Researcher: The target is a putative bacterial metallo-beta-lactamase family protein: MMFSGDLIEYHSACYCGDAYLREWPSTLNEILSFNPKAIAPGRGDALKGTATVREAIAMTRDFVGSLYGAAEMSAAKGRSLKESMAATREVMDPKFSSFAIYEHCLPFNVSRAYDEASGIDEPVIWTAERDREMWARLQGEAS

The starting minibinder is: SDPENELFGTDLRETPDGPHFQAYVRLNGEVRRVVIENQRASLTPATEAEARAFARRVAGEPRRPGFVVDEERRTITLFPNRARRNFKTYRYPP

The predicted pose of the binder on its target:
């Protein structure tokens, strides 16, 4: 029995502000090796049956892969965080904007993905100061 | 909701001596308490009242680690974050 917590989402955005995005797909593969027939999520109804479990894992993989892939492109092109947000929305909004909490998570998701793609391997703790700096960068203020 | 399997809540604290993890679940219709502490695991009976009291205590906790319960092998695998290198499997007694 898998109690997925924040590792697997189903029609809801993943929170990635403290994530290891490059490793998350490999973690999902490890979960698949347990062959779970059901997932009890941290919130919402249980997912029952192998097909639904595989769909949720695939959905989570697509979400985190799309996020990190867009961030890799932005880092490679030398984009600002504001530009990275816009580029990420072009990829992700068509697929995921209807997911629960998508907009709430997106600033933190883009910021962490951009940091990881830029070589910051360990997530940095979100302080009030770091939050304010992120919002300033997203507005195009001092990088 | 699922009357057979449900997560009531989790609490995880990383320490120098390893994770201190607690969860209350419904597992195949039975309320159980999961503990990992001092590199040891347990899966023990609990009441629904205990599980719901715990849920209220941890309702503000922003993190929800993942875990797998394998009753055949008597193991709990904890995924404290999303990194593959950081998950660990713990055996619990009968």
């Amino acid at each position: 029995m898998m109690f997925s917590g924040d590792l697997i989402e189903y029609h809801s955005a993943c929170y990635c502000g403290d994530a290891y995005l490059r490793e998350w797909p490999s973690t999902l593969n490890e979960i698949l090796s347990f062959n779970p027939k059901a997932i009890a999520p941290g919130r919402g109804d249980a997912l029952k049956g192998t097909a639904t479990v595989r769909e949720a894992i695939a959905m989570t993989r697509d979400f985190v892969g799309s996020l990190y892939g867009a961030a890799e492109m932005s880092a490679a092109k030398g984009r600002s965080l504001k530009e990275s947000m816009a580029a990420t929305r072009e990829v992700m909004d068509p697929k995921f904007s209807s997911f629960a909490i998508y907009e709430h998570c997106l600033p933190f998701n883009v910021s962490r993905a951009y940091d990881e793609a830029s070589g910051i391997d360990e997530p940095v703790i979100w302080t009030a100061e770091r939050d304010r700096e992120m919002w300033a960068r997203l507005q195009g203020e001092a990088s | 909701s699922d009357p057979e399997n449900e997560l009531f809540g989790t609490d995880l604290r990383e320490t120098p001596d390893g994770p201190h993890f607690q969860a209350y679940v419904r597992l195949n219709g039975e309320v159980r308490r999961v503990v990992i502490e001092n590199q040891r695991a347990s899966l023990t009976p609990a009441t629904e009242a205990e599980a719901r009291a715990f849920a209220r205590r941890v309702a503000g906790e922003p993190r929800r680690p993942g875990f797998v319960v394998d009753e055949e092998r008597r193991t709990i695998t904890l995924f404290p974050n999303r990194a593959r290198r950081n998950f660990k499997t713990y055996r619990y007694p009968p």

Modeller: All structures and outcomes here are computed predictions, and none has been checked by experiment.

Researcher: The first mutant has N5Y and V69I, both in binder strands. Asn5 touches target Met1, while Val69 makes a backbone hydrogen bond to Met1 and touches target Phe3. Is the pair likely to strengthen binding?

Modeller: Yes, it is predicted to, and this becomes the working design. Ile69 keeps valine's contacts, while Tyr5 reaches beyond Met1 to target Ala38, Ala46 and Lys48. The ring's wider coverage probably helps, though neither replacement is isolated.

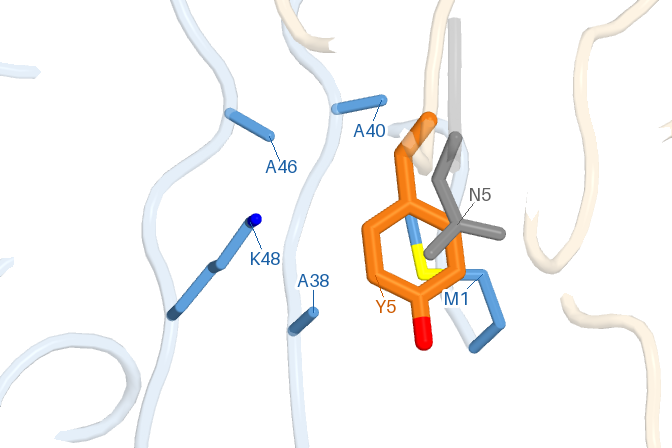
N5Y beside target Met1, Ala38, Ala46 and Lys48, with the old side chain gray, the new one orange and target residues blue. Dashes in these pictures mark polar contacts in a single prediction; some don't hold up in repeat predictions, and the text doesn't count them.

Researcher: Binder loop residue Asp2 forms a salt bridge with target Lys48, and strand residue Phe67 lies against target Phe3. Following D2Y and F67S, how does binding compare with the working design?

Modeller: It is predicted to be far worse. Tyr2 finds no lasting partner, and Ser67 keeps only the backbone hydrogen bond to Phe3. Lost aromatic packing is a plausible cause, although the salt bridge goes too.

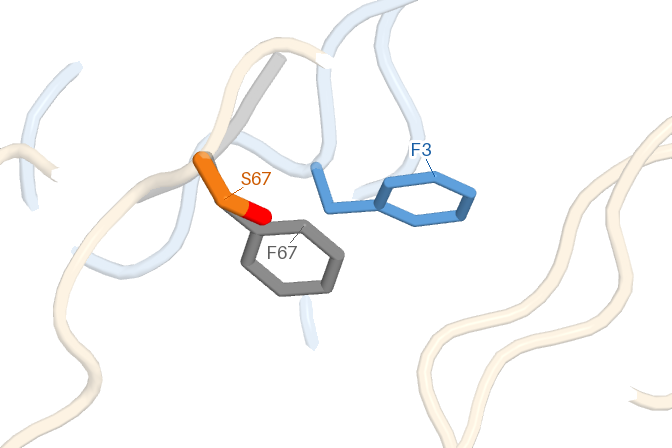
F67S beside target Phe3.

Researcher: How does Y5I look, replacing the ring that spans target Met1, Ala38, Ala46 and Lys48?

Modeller: Poor; predicted binding deteriorates. Ile5 reaches only Met1, and binder Glu4 loses its salt bridge to Lys48. Hydrophobicity alone seems insufficient without tyrosine's reach.

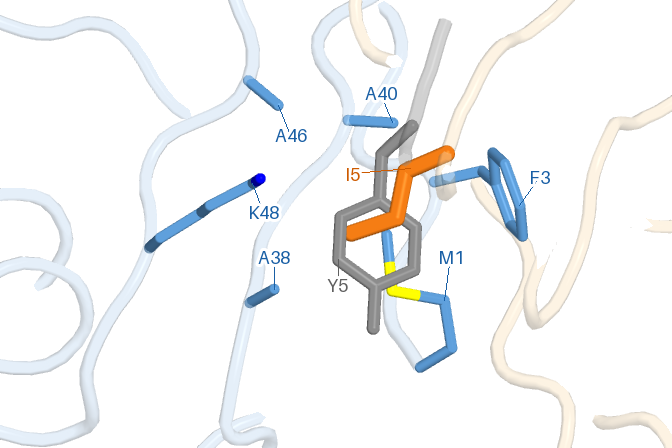
Y5I with target Met1, Ala38, Ala46 and Lys48.

Researcher: In a binder loop, Arg84 pairs with target Glu23 and Glu122, and Arg85 with target Glu30. With R84N and R85Y, is binding stronger or weaker?

Modeller: Neither; it is predicted to be about equal. Asn84 has no stable contact and Tyr85 only grazes Glu23. Those salt bridges may add little overall, perhaps because water competes for the charges.

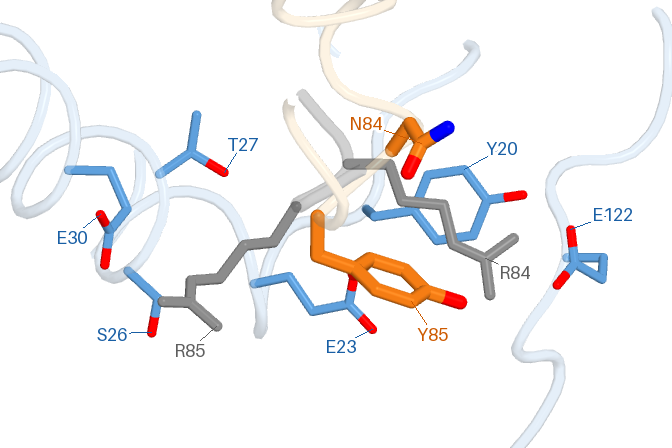
R84N and R85Y near target Tyr20, Glu23, Glu30 and Glu122.

Researcher: D2E and R85K preserve the charges that pair with target Lys48 and Glu30, respectively. Are they likely to strengthen binding?

Modeller: No, the predicted effect is neutral. Glu2 loses steady contact, and Lys85 pairs with target Glu23 instead. Binder Asp2 thus looks dispensable, which points toward F67S in the earlier large loss.

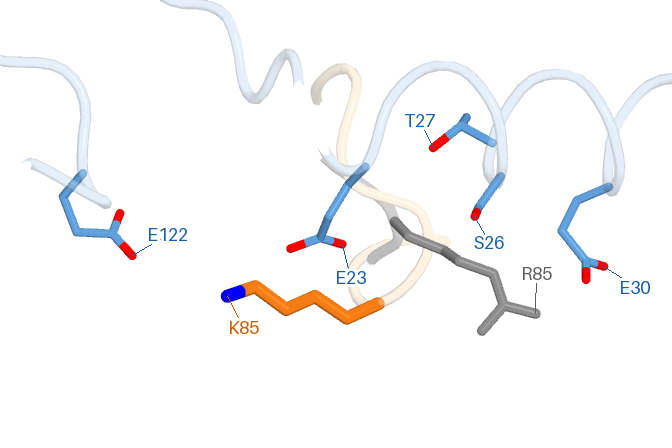
R85K near target Glu23, Ser26 and Glu30.

Researcher: Binder loop residue Glu4 pairs with target Lys48, and strand residue Phe79 nestles against target Leu7, Thr27 and Ile31. How does a mutant with E4N and F79E compare?

Modeller: It is predicted to bind far worse. Asn4 only brushes Lys48, and Glu79 retains just Leu7. Putting a charge on a largely hydrophobic patch is probably costly, though E4N may contribute.

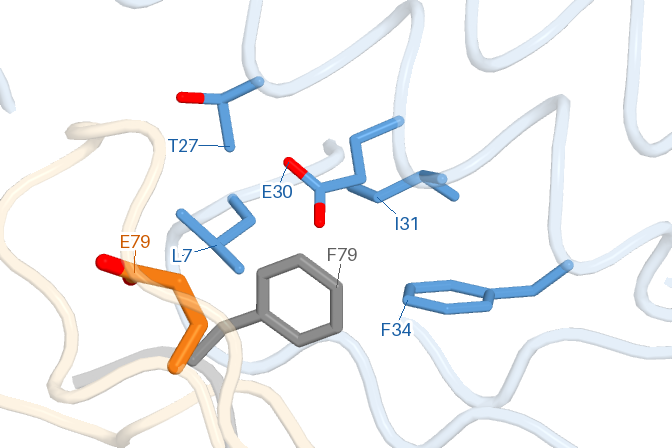
F79E with target Leu7, Thr27 and Ile31.

Researcher: Binder strand residue Gly66 skims target Phe3, Ser4, Gly5 and Leu7, while loop residue Arg82 touches target Asp18. How do G66Q and R82V look?

Modeller: Very poor; predicted binding drops sharply. Gln66 presses against Ser4 and Leu7, Val82 scarcely reaches target Tyr20, and binder Arg64 loses its backbone hydrogen bond to target Asp6. A side chain at 66 may wedge the chains apart, but either replacement could be responsible.

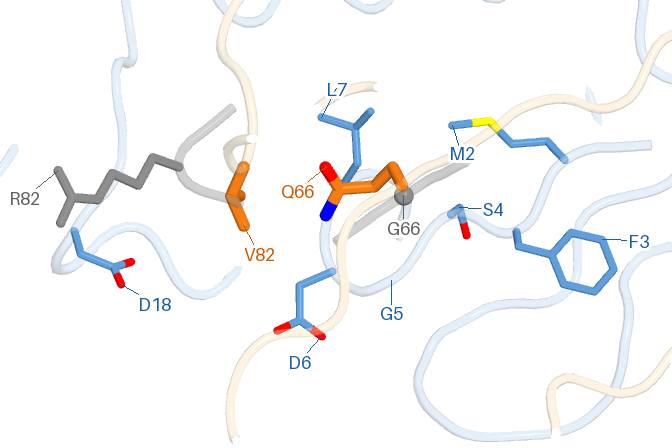
G66Q and R82V with target Ser4, Leu7 and Asp18.

Researcher: Binder loop residues Arg85 and Phe87 both contact target Glu30. With R85P and F87D, is binding stronger or weaker?

Modeller: About equal, by prediction. Pro85 rests on target Glu23 and Ser26, while Asp87 sits near the like-charged Glu30. The loop may be exposed enough to tolerate that repulsion.

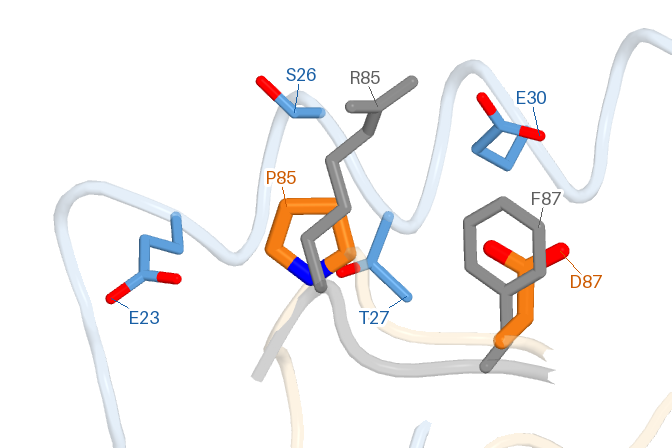
R85P and F87D near target Glu23, Ser26 and Glu30.

Researcher: Are G66T and F67L likely to strengthen binding? The glycine lightly touches target Phe3 through Gly5 and Leu7, and the phenylalanine leans on Phe3.

Modeller: No, they are predicted to weaken it greatly. Thr66 contacts target Met2, Ser4 and Leu7 and hydrogen-bonds to Ser4's backbone, while Leu67 still meets Phe3. Added contacts need not help: crowding at 66, losing the ring at 67, or both could outweigh them.

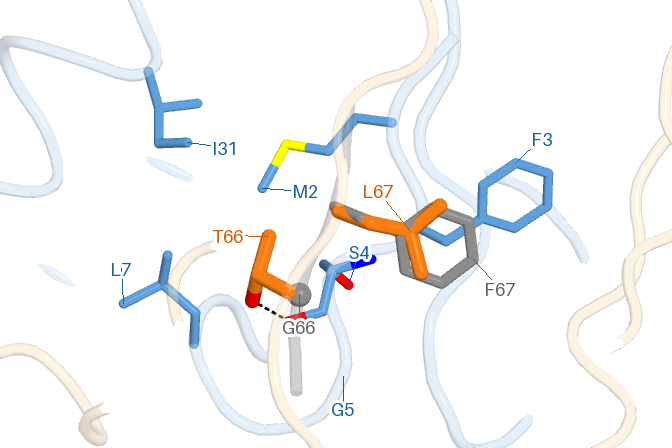
G66T and F67L with target Met2, Phe3, Ser4 and Leu7.

Researcher: Following F87L alone, which replaces the loop ring touching target Glu30, how does the binder compare?

Modeller: It is predicted to bind comparably. Leu87 keeps that contact, so an aromatic ring seems unnecessary here.

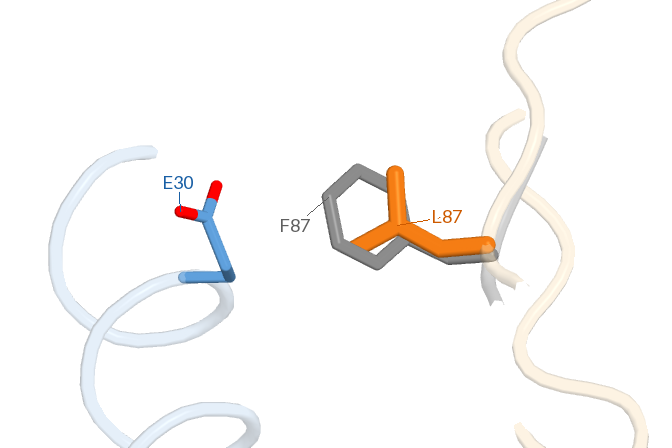
F87L beside target Glu30.

Researcher: Binder loop residue Pro65 makes only glancing contact with target Phe3 and Gly5. How does P65T look?

Modeller: Unremarkable, with predicted binding essentially unchanged. Thr65 stays similarly peripheral. The backbone hydrogen bond to target Asp6 passes from binder Arg64 to Arg63, suggesting that the loop can adjust.

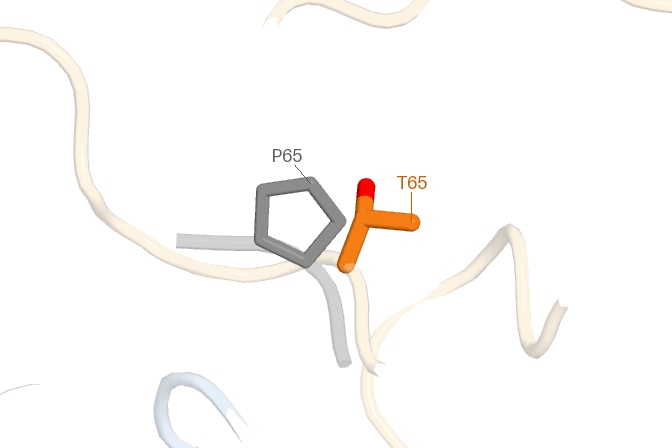
P65T, with no target residue close enough to be drawn.

Researcher: G66M changes the glycine by target Ser4 and Leu7, and R85H the arginine paired with target Glu30. Stronger or weaker?

Modeller: Far weaker, in the prediction. Met66 meets target Met2, Ser4, Leu7 and Ile31, while binder Arg64 again loses its backbone bond to target Asp6. His85 keeps only a backbone hydrogen bond to target Glu23. Since position 85 tolerates other replacements, bulk at 66 is the likelier cause.

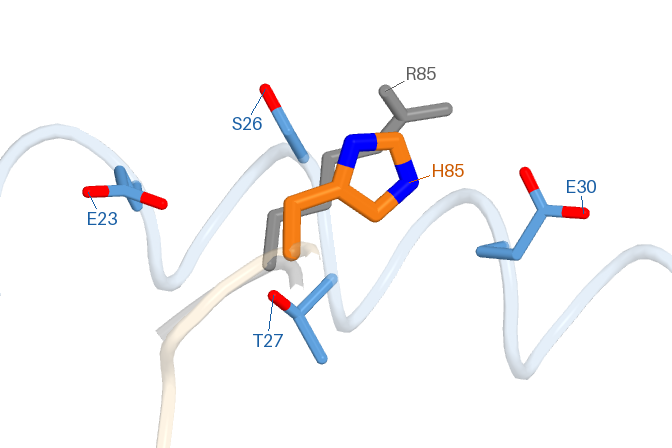
R85H near target Glu23, Ser26 and Glu30.

Researcher: Binder strand residue Val68 sits against target Met2 and Phe34. Is V68L likely to strengthen binding?

Modeller: Yes, predicted binding improves, and Leu68 joins the working design. It has the same partners, while binder Phe79 now reaches Met2 and binder Phe87 reaches Phe34. The extra carbon probably fills this hydrophobic cluster more snugly.

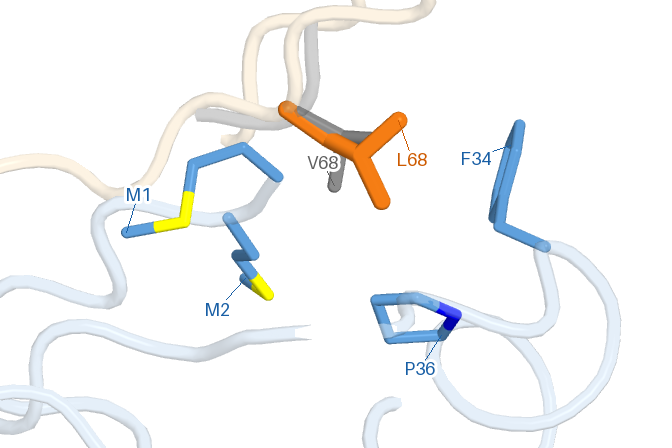
V68L beside target Met2 and Phe34.

Researcher: Binder Arg84 now touches target Tyr20 and pairs with Glu23 and Glu122, while binder strand residue Thr89 grazes target Phe34. Following R84L and T89W, how does binding compare?

Modeller: It is predicted to be worse than the working design's. Neither new side chain holds a target contact, and binder Phe87 leaves Phe34. Arg84 was replaceable earlier, so tryptophan may be disturbing nearby packing, but the effects cannot be separated.

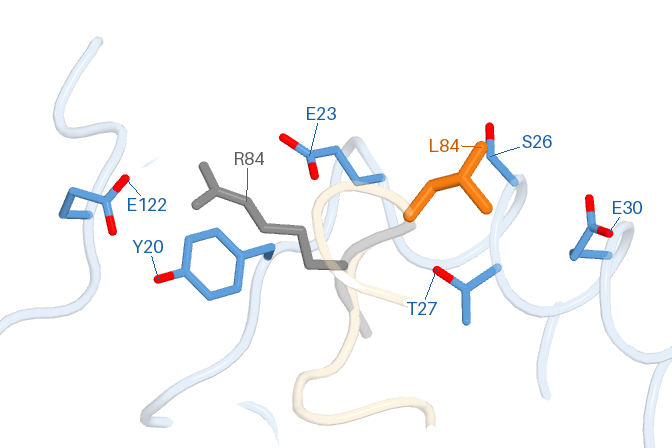
R84L near target Tyr20, Glu23 and Glu122.

Researcher: How does Y5R look, given the tyrosine's contacts with target Met1, Ala38, Ala46 and Lys48?

Modeller: Very poor; predicted binding falls steeply. Arg5 keeps all but Ala38, yet brings positive charge beside Lys48, which loses its salt bridge to binder Glu4. Repulsion probably compounds the loss of the ring.

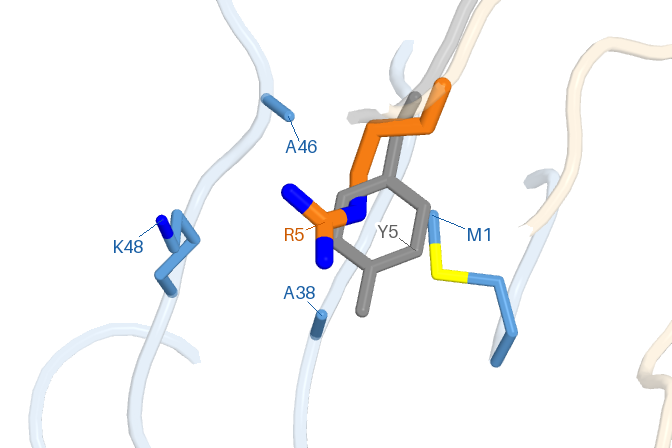
Y5R with target Met1, Ala38, Ala46 and Lys48.

Researcher: Binder Glu4 pairs with target Lys48, and binder Leu68 touches target Met2 and Phe34. With E4L and L68V, is binding stronger or weaker?

Modeller: Weaker, as modelled. Leu4 makes no lasting contact. Val68 keeps its partners, but binder Phe79 loses Met2. That fits the earlier preference for leucine at 68, though the missing salt bridge may also matter.

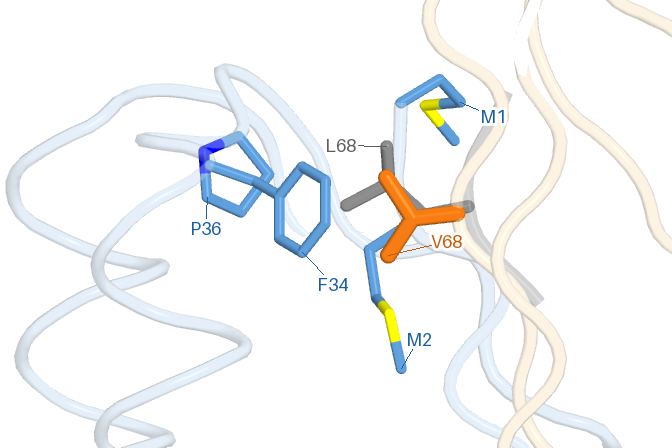
L68V beside target Met2 and Phe34.

Researcher: Binder loop residue Arg82 now pairs with target Asp6 and Asp18, and its neighbour Ala83 touches target Trp24 and Thr27. Are R82T and A83G likely to strengthen binding?

Modeller: Yes, that is the prediction, and both enter the working design. Thr82 contacts target Asp6, Ala19 and Trp24. New backbone hydrogen bonds join Thr82 to target Tyr20 and Gly83 to Trp24. Together, the smaller residues probably let the loop settle closer, outweighing the lost salt bridges.

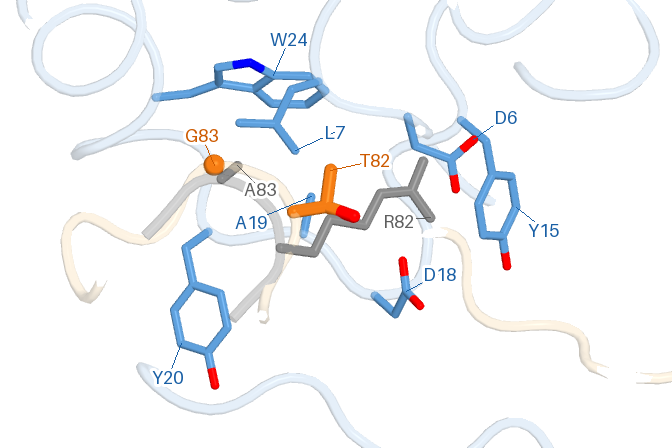
R82T and A83G with target Asp6, Asp18, Ala19, Tyr20 and Trp24.

Researcher: Which design is best overall?

Modeller: The one carrying N5Y, V68L, I69 from V69I, R82T and A83G. It is predicted to bind far better than the start, with a confidently modelled interface: SDPEYELFGTDLRETPDGPHFQAYVRLNGEVRRVVIENQRASLTPATEAEARAFARRVAGEPRRPGFLIDEERRTITLFPNTGRRNFKTYRYPP

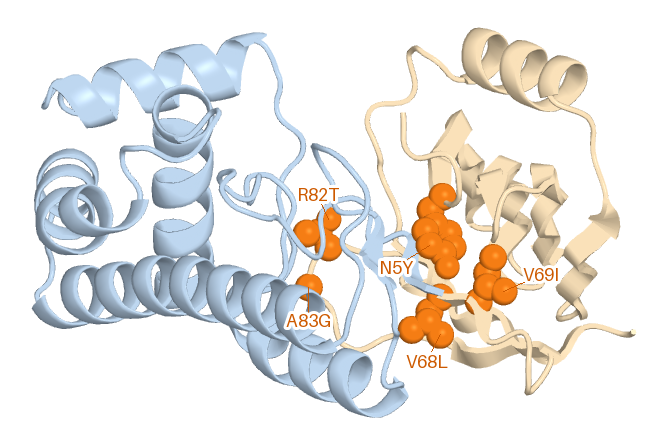
The final complex, with the target pale blue, the binder pale orange and side chains that differ from the start as orange spheres.

Researcher: What does this target want from a binder?

Modeller: The predictions favor backbone pairing of binder positions 67 and 69 with target Phe3 and Met1, surrounded by hydrophobic packing. Binder Phe67 covers target Phe3, Leu68 meets target Met2 and Phe34, and Phe79 lies on target Leu7, Thr27 and Ile31. They also favor tyrosine at binder position 5, spanning target Met1 to Lys48, and the compact Thr82 and Gly83 pair, bonding to the target backbone at Tyr20 and Trp24. Binder positions 65, 85 and 87 appear tolerant.

They disfavor a shorter or positively charged side chain at 5. On the less direct evidence of paired replacements, they also argue against losing the ring at 67, putting an acid at 79, or replacing Gly66, where every side chain tried comes with a large predicted loss.